Side-chain mutations in a minibinder directed at a lipoprotein

An arginine on a strand of the target, a lipoprotein, places a positive charge near one end of the binding site. The site continues across a largely polar helix to a hydrophobic helix near the target's N terminus.

Target sequence: MNRKVSQIICTVIMVLMLVSCKNAKQKLQEYVITYNSTAANFKAEDVTLTTARGYINDDKIELRFETNLGQNAANKAKAESSFPKLLKEMINKDQIPKQLVEEGVQFDTYFLADDNTVFVKQIINKESLAELLK

The binder has 65 residues and meets the target with two helices.

Starting binder sequence: SPEHFFQMLLEKYKSLLKEIEKRKEELKGASGREGYRVQAKLDLAQYQAEQTYLAIVLFHKFFFN

This is the structural model for those sequences.
């Protein structure tokens, strides 16, 4: 195969990869679309609404879990104890896909009081994934 | 054929540009979870349009120049 034919084949392969290959950024936004389409069926203690927001340029997904809990010390302590368990369950059920995390997508997750202030923020990335799953 | 494939890329790009405008309009009327869903579709379409444009430029350079 001569040089000119090899260059044509390589160019065709590169073009096909650009238009056909799903990379992490494409998978990120497809996840966000699916999550928000199906999140009405999400069920967890105290959670009244869950949403996902994609930040394609930062390879980041924001997951919000709004609750019916007032912001106070007792509910914050409850949330700090229970939220990592909820996230572990979601990872084990592939509701937070390990593959996406391993591809470099970071999940910033927020467990929120009924006034939308934060009880707990948990970051899920390649570095924290194994610790969270213990 | 190369010409047919190039026309397919052009049609894909045109379709993505139309989708981008549709999603921008949809976003004006969306809020909450639906707003985030539409925003993600818009961001994806914009990303795919950029990748398709790059493919068009590369293909043209190597097959028509």
């Amino acid at each position: 195969m001569n040089r000119k034919v090899s260059q044509i084949i390589c160019t065709v392969i590169m073009v096909l990869m650009l238009v056909s290959c799903k990379n992490a950024k494409q998978k990120l936004q497809e996840y966000v679309i699916t999550y928000n389409s199906t999140a009405a069926n999400f069920k967890a203690e105290d959670v009244t609404l869950t949403t996902a927001r994609g930040y394609i340029n930062d390879d980041k997904i924001e997951l919000r879990f709004e609750t019916n809990l007032g912001q106070n010390a007792a509910n914050k302590a409850k949330a700090e104890s229970s939220f990592p368990k909820l996230l572990k369950e979601m990872i084990n059920k592939d509701q937070i896909p390990k593959q996406l995390v391993e591809e470099g997508v970071q999940f910033d997750t927020y467990f929120l009081a009924d006034d939308n202030t934060v009880f707990v923020k948990q970051i899920i990335n390649k570095e924290s994934l194994a610790e969270l799953l213990k | 054929s190369p010409e047919h494939f190039f026309q397919m890329l052009l049609e894909k790009y045109k379709s993505l540009l139309k989708e981008i405008e549709k999603r921008k309009e949809e976003l004006k009327g969306a809020s909450g979870r639906e707003g985030y869903r539409v925003q993600a579709k818009l961001d994806l379409a914009q990303y795919q349009a950029e990748q398709t444009y790059l493919a068009i430029v590369l293909f043209h350079k190597f097959f028509f120049n």

All structures and binding outcomes here are computed, and none has been measured. Each step mutates the parent, meaning the best binder so far, and is compared with it. Mutated residues always belong to the binder.

Once Arg33 to Leu and Gln51 to Val are introduced, the predicted interaction weakens sharply. In the parent, Arg33 lies against target Asn36, Ala39 and Thr51 and hydrogen-bonds to the backbone of target Thr50, while Gln51 only grazes target Leu18. The variant cannot be placed reliably. Losing the arginine's reach and polar tip is a plausible cause, though the mutations are not separated.

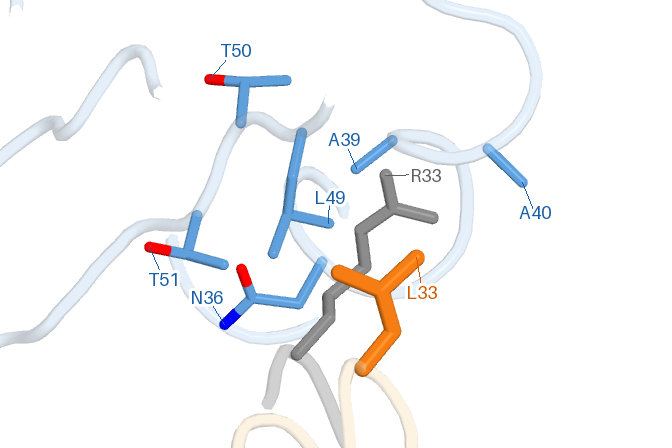
Arg33 to Leu, with the old side chain in gray, the new one in orange and target residues, including Asn36, Thr50 and Thr51, in blue. In every panel, a dashed line is a polar contact in that particular model; the text goes by what most predictions agree on, which may be fewer bonds.

The variant with Leu44 to His and Phe59 to Tyr is predicted to bind far less avidly than the parent. Leu44 rests on target Gln26 and Gln29, and Phe59 on target Val15. Both replacements add polarity to packing positions, which may explain why no dependable complex emerges.

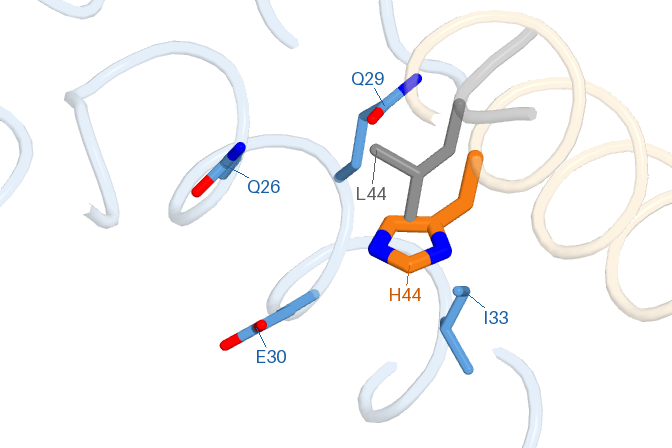
Leu44 to His, beside target Gln26 and Gln29.

The expected effect on affinity of Tyr36 to Arg with Tyr47 to Arg is strongly detrimental. Tyr36 covers target Thr51 and Arg53, while Tyr47 hydrogen-bonds to target Asn23 and contacts target Lys25 and Ile56. The variant's placement is uncertain, but each new arginine would face a positive target residue, suggesting repulsion.

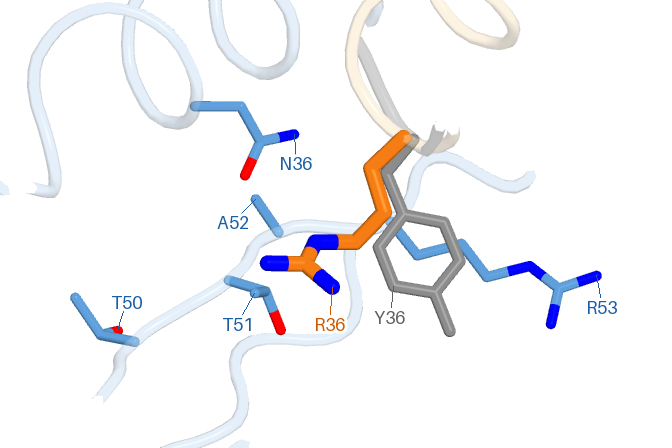
Tyr36 to Arg, overlaid on the parent's pose near target Thr51 and Arg53.

Upon mutation of Leu9 to Asn and Phe63 to Tyr, the complex is predicted to form less readily. Leu9 meets target Val15, and Phe63 meets target Ile8 and Val12. No trustworthy pose results, perhaps because an amide and a hydroxyl find few polar partners on this hydrophobic helix.

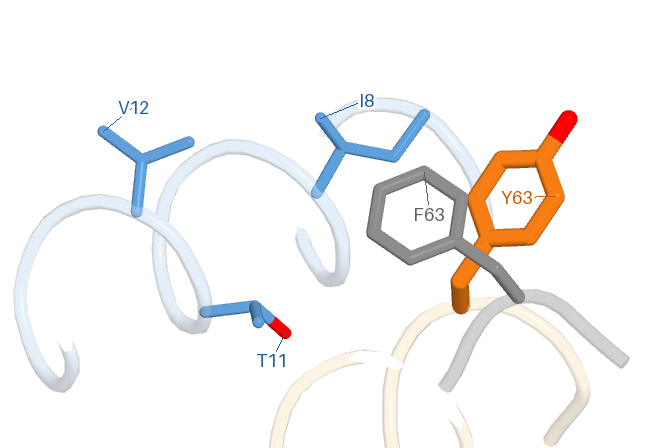
Phe63 to Tyr, with target Ile8, Thr11 and Val12.

Once Tyr36 to Leu is introduced, the modelled interaction strengthens. Leucine keeps the contacts with target Thr51 and Arg53 and adds target Asn36, although binder Asp43 loses its hydrogen bond to target Gln29. A compact aliphatic group appears to fit between strand and helix better than the ring. This variant becomes the parent.

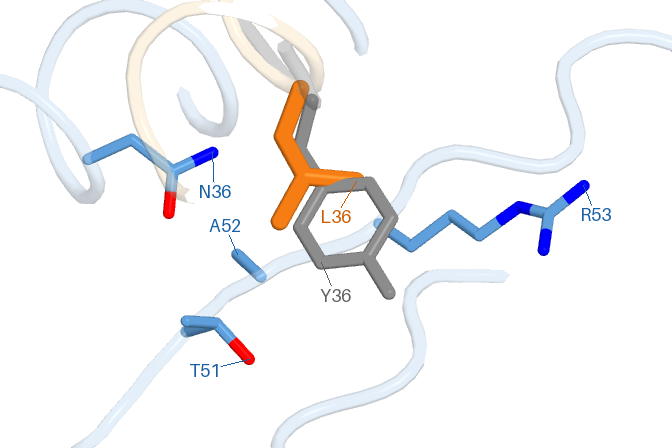
Tyr36 to Leu, among target Asn36, Thr51 and Arg53.

The Tyr47 to Leu variant is predicted to bind less avidly than the parent. Leucine touches target Lys25 and Gln26 but gives up the hydrogen bond to target Asn23 and the contact with target Ile56. Binder Asp43 regains its hydrogen bond, yet packing thins elsewhere along the second helix. Tyrosine's length and hydroxyl probably both help here.

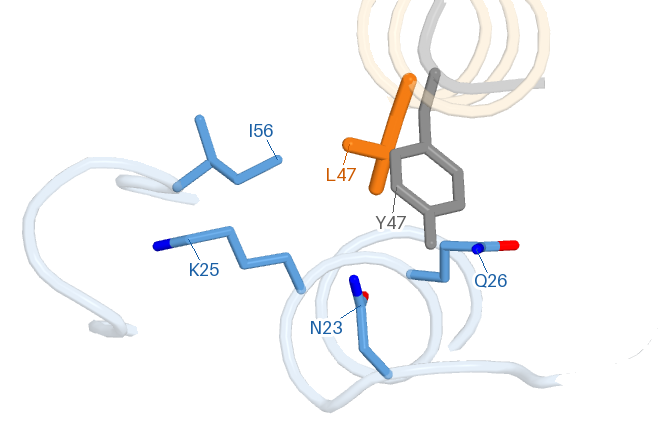
Tyr47 to Leu, with target Asn23, Lys25, Gln26 and Ile56.

No appreciable effect on affinity is expected from Leu54 to Tyr. Leucine sits against target Leu18, whereas tyrosine only brushes it, so this contact seems to contribute little. The parent is retained.

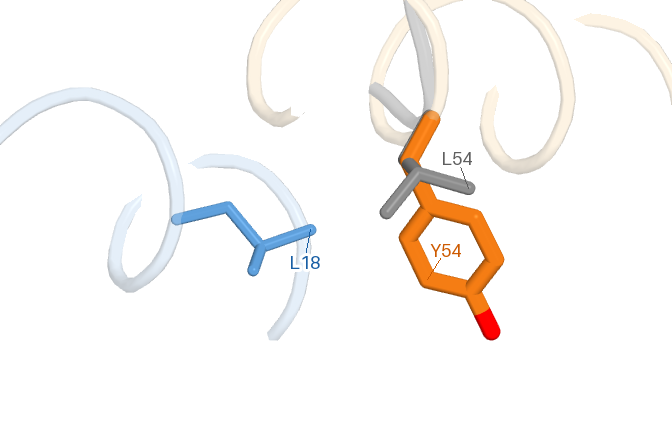
Leu54 to Tyr, next to target Leu18.

Upon mutation of Arg33 to Ile and Phe59 to Trp, the complex is predicted to form much less readily. Isoleucine cannot reproduce the arginine's hydrogen bond to target Thr50, and tryptophan may crowd target Val15. Without a credible pose, either explanation remains open.

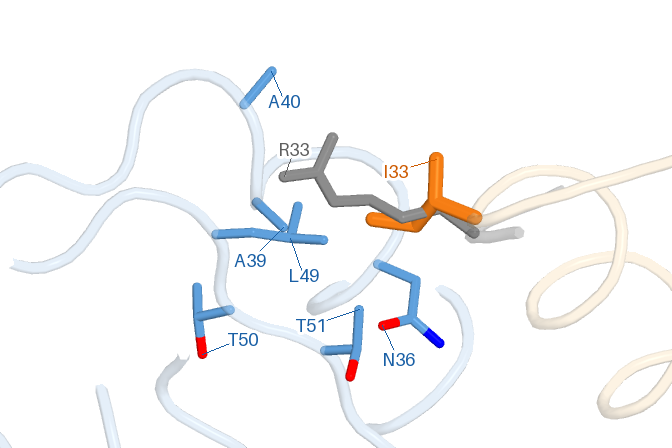
Arg33 to Ile, near target Asn36, Ala39, Thr50 and Thr51.

Once Leu58 to Val and Phe63 to Val are introduced, the computed interaction persists essentially unaltered. Residue 58 draws back from target Met14, and residue 63 keeps target Ile8 while exchanging target Val12 for Thr11. Binder Leu9 and Ala55 settle onto target Val15, the latter leaving target Leu18, which may offset the smaller side chains. Neither mutation is kept.

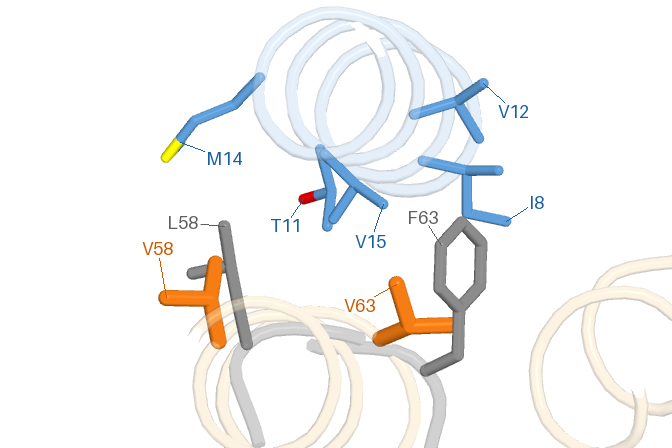
Phe63 to Val and Leu58 to Val, along target Ile8, Thr11, Val12 and Met14.

The variant with Arg37 to Ile and Leu54 to Ile is predicted to bind more avidly than the parent. Ile37 stays against target Asn36 and Ser37, but lacks the arginine's hydrogen bond to that serine and its contact with target Ile33. Ile54 still meets target Leu18, and binder Ala55 gains target Val15. These contacts do not clearly explain the gain. Both mutations pass into the new parent.

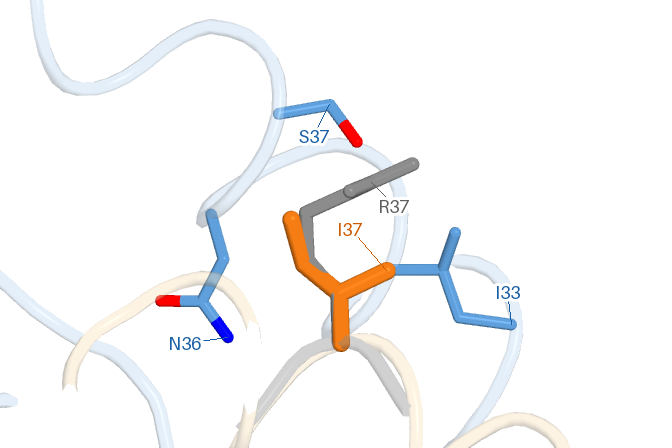
Arg37 to Ile, with target Ile33, Asn36 and Ser37.

The predicted effect on affinity of Leu36 to Lys with Phe63 to Val is detrimental. Lysine hydrogen-bonds to target Thr51, but leaves target Arg53 and brings its charge close to target Arg64. Val63 makes the same contacts as in the earlier neutral pair, so the lysine is the likelier cause. Added contacts with target Val15 and Lys4 do not compensate.

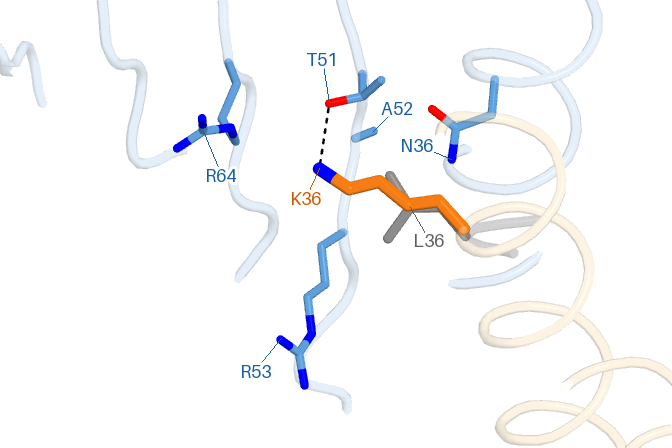
Leu36 to Lys, near target Thr51, Arg53 and Arg64.

Upon mutation of Arg33 to Ala and Leu44 to Lys, the complex is expected to form far less readily. In this parent, Arg33 contacts target Asn36 and Ala39 without the earlier backbone hydrogen bond. Alanine would remove that packing, and lysine would put a charge where leucine lies on target Gln26 and Gln29. Both readings are tentative, since the variant has no well-defined placement.

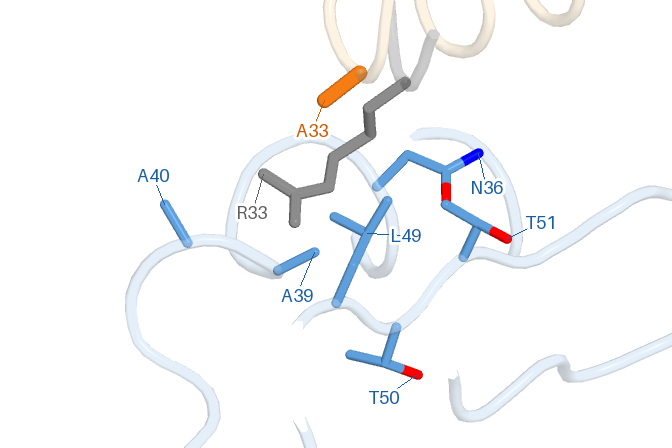
Arg33 to Ala, beside target Asn36 and Ala39.

Once Phe5 to Trp and Leu44 to Val are introduced, the predicted interaction weakens. Phe5 lies on target Val15 and Leu16, whereas tryptophan finds no consistent partner. Val44 keeps target Gln29 but falls short of target Gln26. Either loss could matter, despite new packing by binder Leu36 and Ala40.

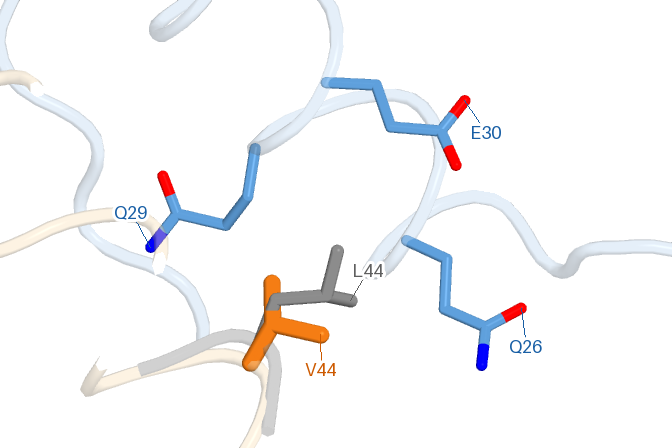
Leu44 to Val, with target Gln26, Gln29 and Glu30.

The Ala55 to Ile variant is expected to bind about as well as the parent. Isoleucine retains target Leu18 but not Val15, and the binder shifts, apparently to accommodate the bulk. Binder Phe5 leaves target Val15 and Leu16, binder Phe62 moves from target Thr11 to Cys10, and binder Phe63 reaches target Gln7. The parent keeps its alanine.

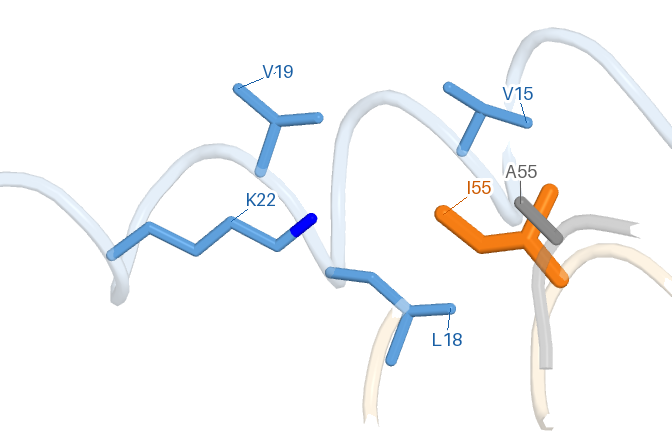
Ala55 to Ile, among target Val15, Leu18 and Val19.

The computed effect on affinity of Leu36 to Met with Phe62 to Asp is detrimental. Methionine holds target Thr51 but loses target Arg53. Asp62 stays on target Thr11 and adds a hydrogen bond to it, while binder Phe63 loses target Val12. Reduced packing, or a charge beside the hydrophobic helix, may outweigh the new bond.

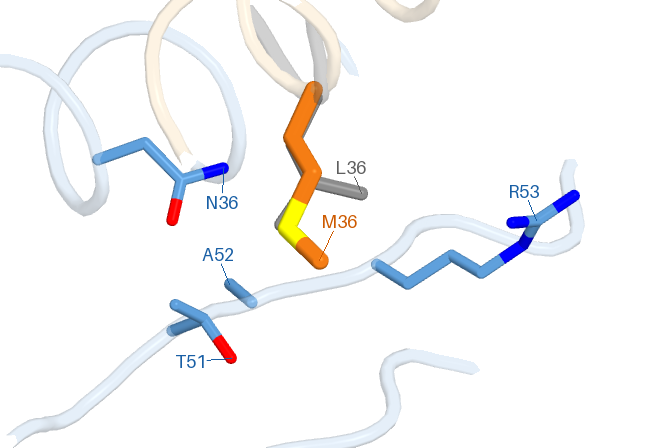
Leu36 to Met, with target Asn36, Thr51 and Arg53.

Upon mutation of Ala40 to Arg and Phe63 to Ile, the complex is predicted to form much less readily. Binder Ala40 nestles against target Val32 and Ile33, and Phe63 against target Ile8 and Val12. The variant yields no reliable arrangement. Because valine is tolerated at position 63 in one pair, crowding by the arginine is the more plausible cause.

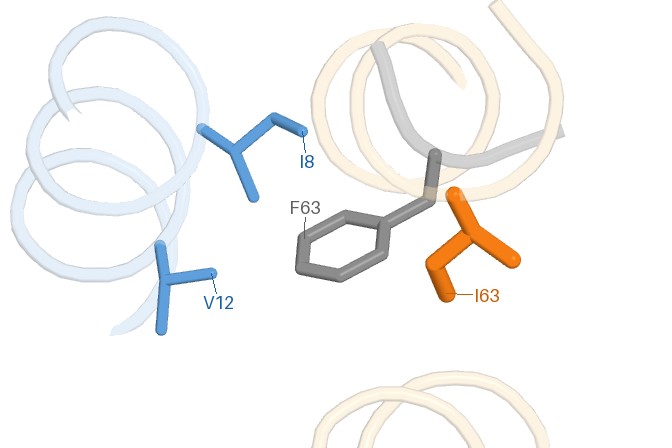
Phe63 to Ile, overlaid on the parent's pose near target Ile8 and Val12.

Once Gln39 to Glu and Asp43 to Ser are introduced, the modelled interaction strengthens. Gln39 has no stable partner, whereas glutamate forms a salt bridge with target Arg53. Asp43 only skims target Gln29, Gly54 and Ile56, whereas serine hydrogen-bonds to that glutamine. Either polar pairing could account for the gain, which comes although binder Phe63 loses target Val12. Both mutations are carried forward.

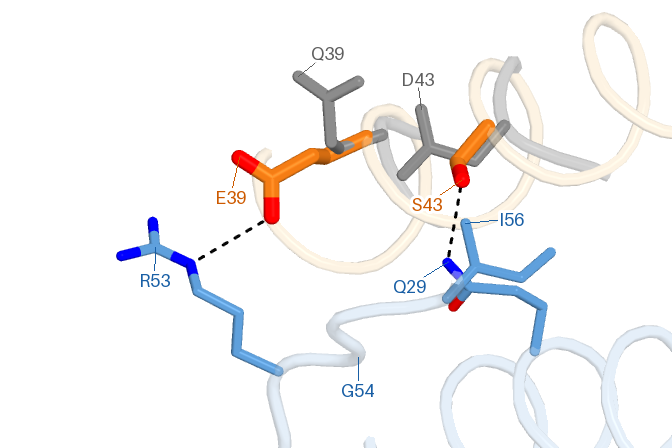
Asp43 to Ser and Gln39 to Glu, with target Gln29 and Arg53.

The variant with Leu9 to Met and Phe59 to Val is expected to bind about as avidly as the parent. Leu9 rests on target Val15 and Phe59 now on target Val12, while both replacements merely graze target Val15. Close packing seems dispensable at these positions, at least with nonpolar substitutes. The parent stands.

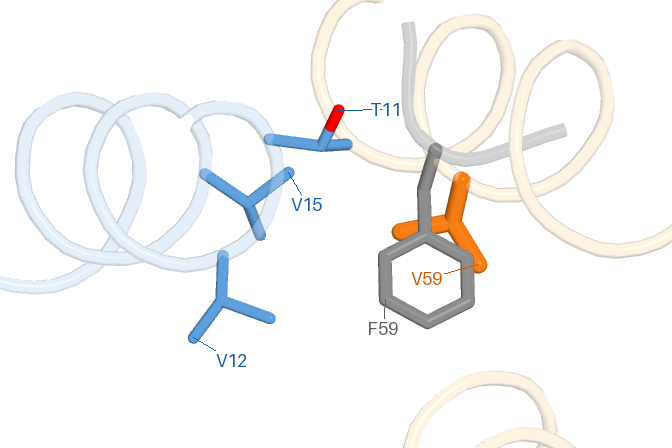
Phe59 to Val, beside target Thr11, Val12 and Val15.

The expected effect on affinity of Ala40 to Gly with Leu44 to Gly is severely detrimental. The mutations remove the side chains that meet target Val32 and Ile33 and target Gln26 and Gln29, respectively, and no convincing pose remains. Glycine may also destabilize the binder's second helix.

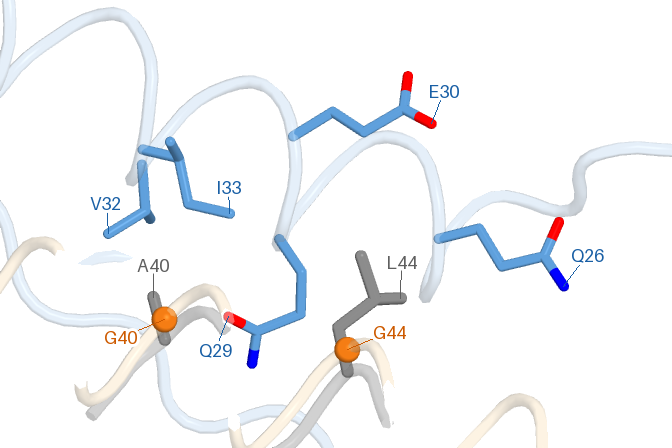
Ala40 to Gly and Leu44 to Gly, opposite target Gln26, Gln29, Val32 and Ile33.

The best design overall combines Tyr36 to Leu, Arg37 to Ile, Gln39 to Glu, Asp43 to Ser and Leu54 to Ile. It is predicted to bind far better than the starting binder, with a confidently modelled interface.

Final binder sequence: SPEHFFQMLLEKYKSLLKEIEKRKEELKGASGREGLIVEAKLSLAQYQAEQTYIAIVLFHKFFFN

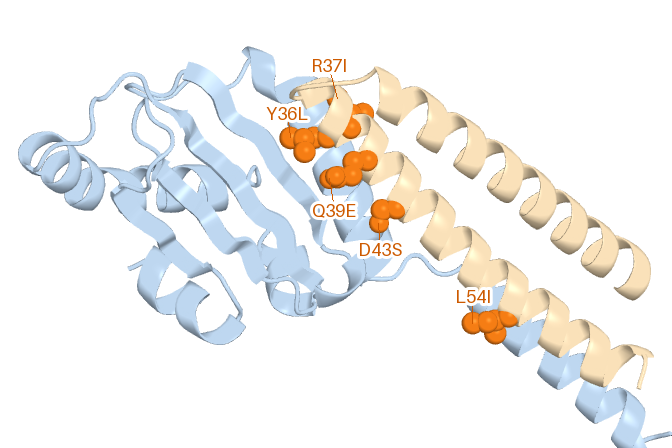
The whole final complex, with the target in pale blue, the binder in pale orange and side chains that differ from the start as orange spheres.

The predictions favor an interface carried by binder positions 33 to 47, facing the target's polar helix and strand. Single mutations support leucine at 36, against target Thr51 and Arg53, and tyrosine at 47, reaching target Asn23. Paired mutations suggest keeping a long arginine at 33, a small alanine at 40 and a leucine at 44. They also favor glutamate at 39 opposite target Arg53 together with serine at 43 opposite target Gln29, and isoleucines at 37 and 54 together.

Along the target's hydrophobic helix, the predictions favor nonpolar binder side chains, including phenylalanine at 5 and 62, with some latitude in size or shape at 9, 54, 55, 58, 59 and 63. The features they disfavor, inferred from paired mutations, are positive charge at 36 or 47, bulk at 40, shorter or polar side chains at 44, glycines at 40 and 44, and polar or charged replacements at 9 and 62.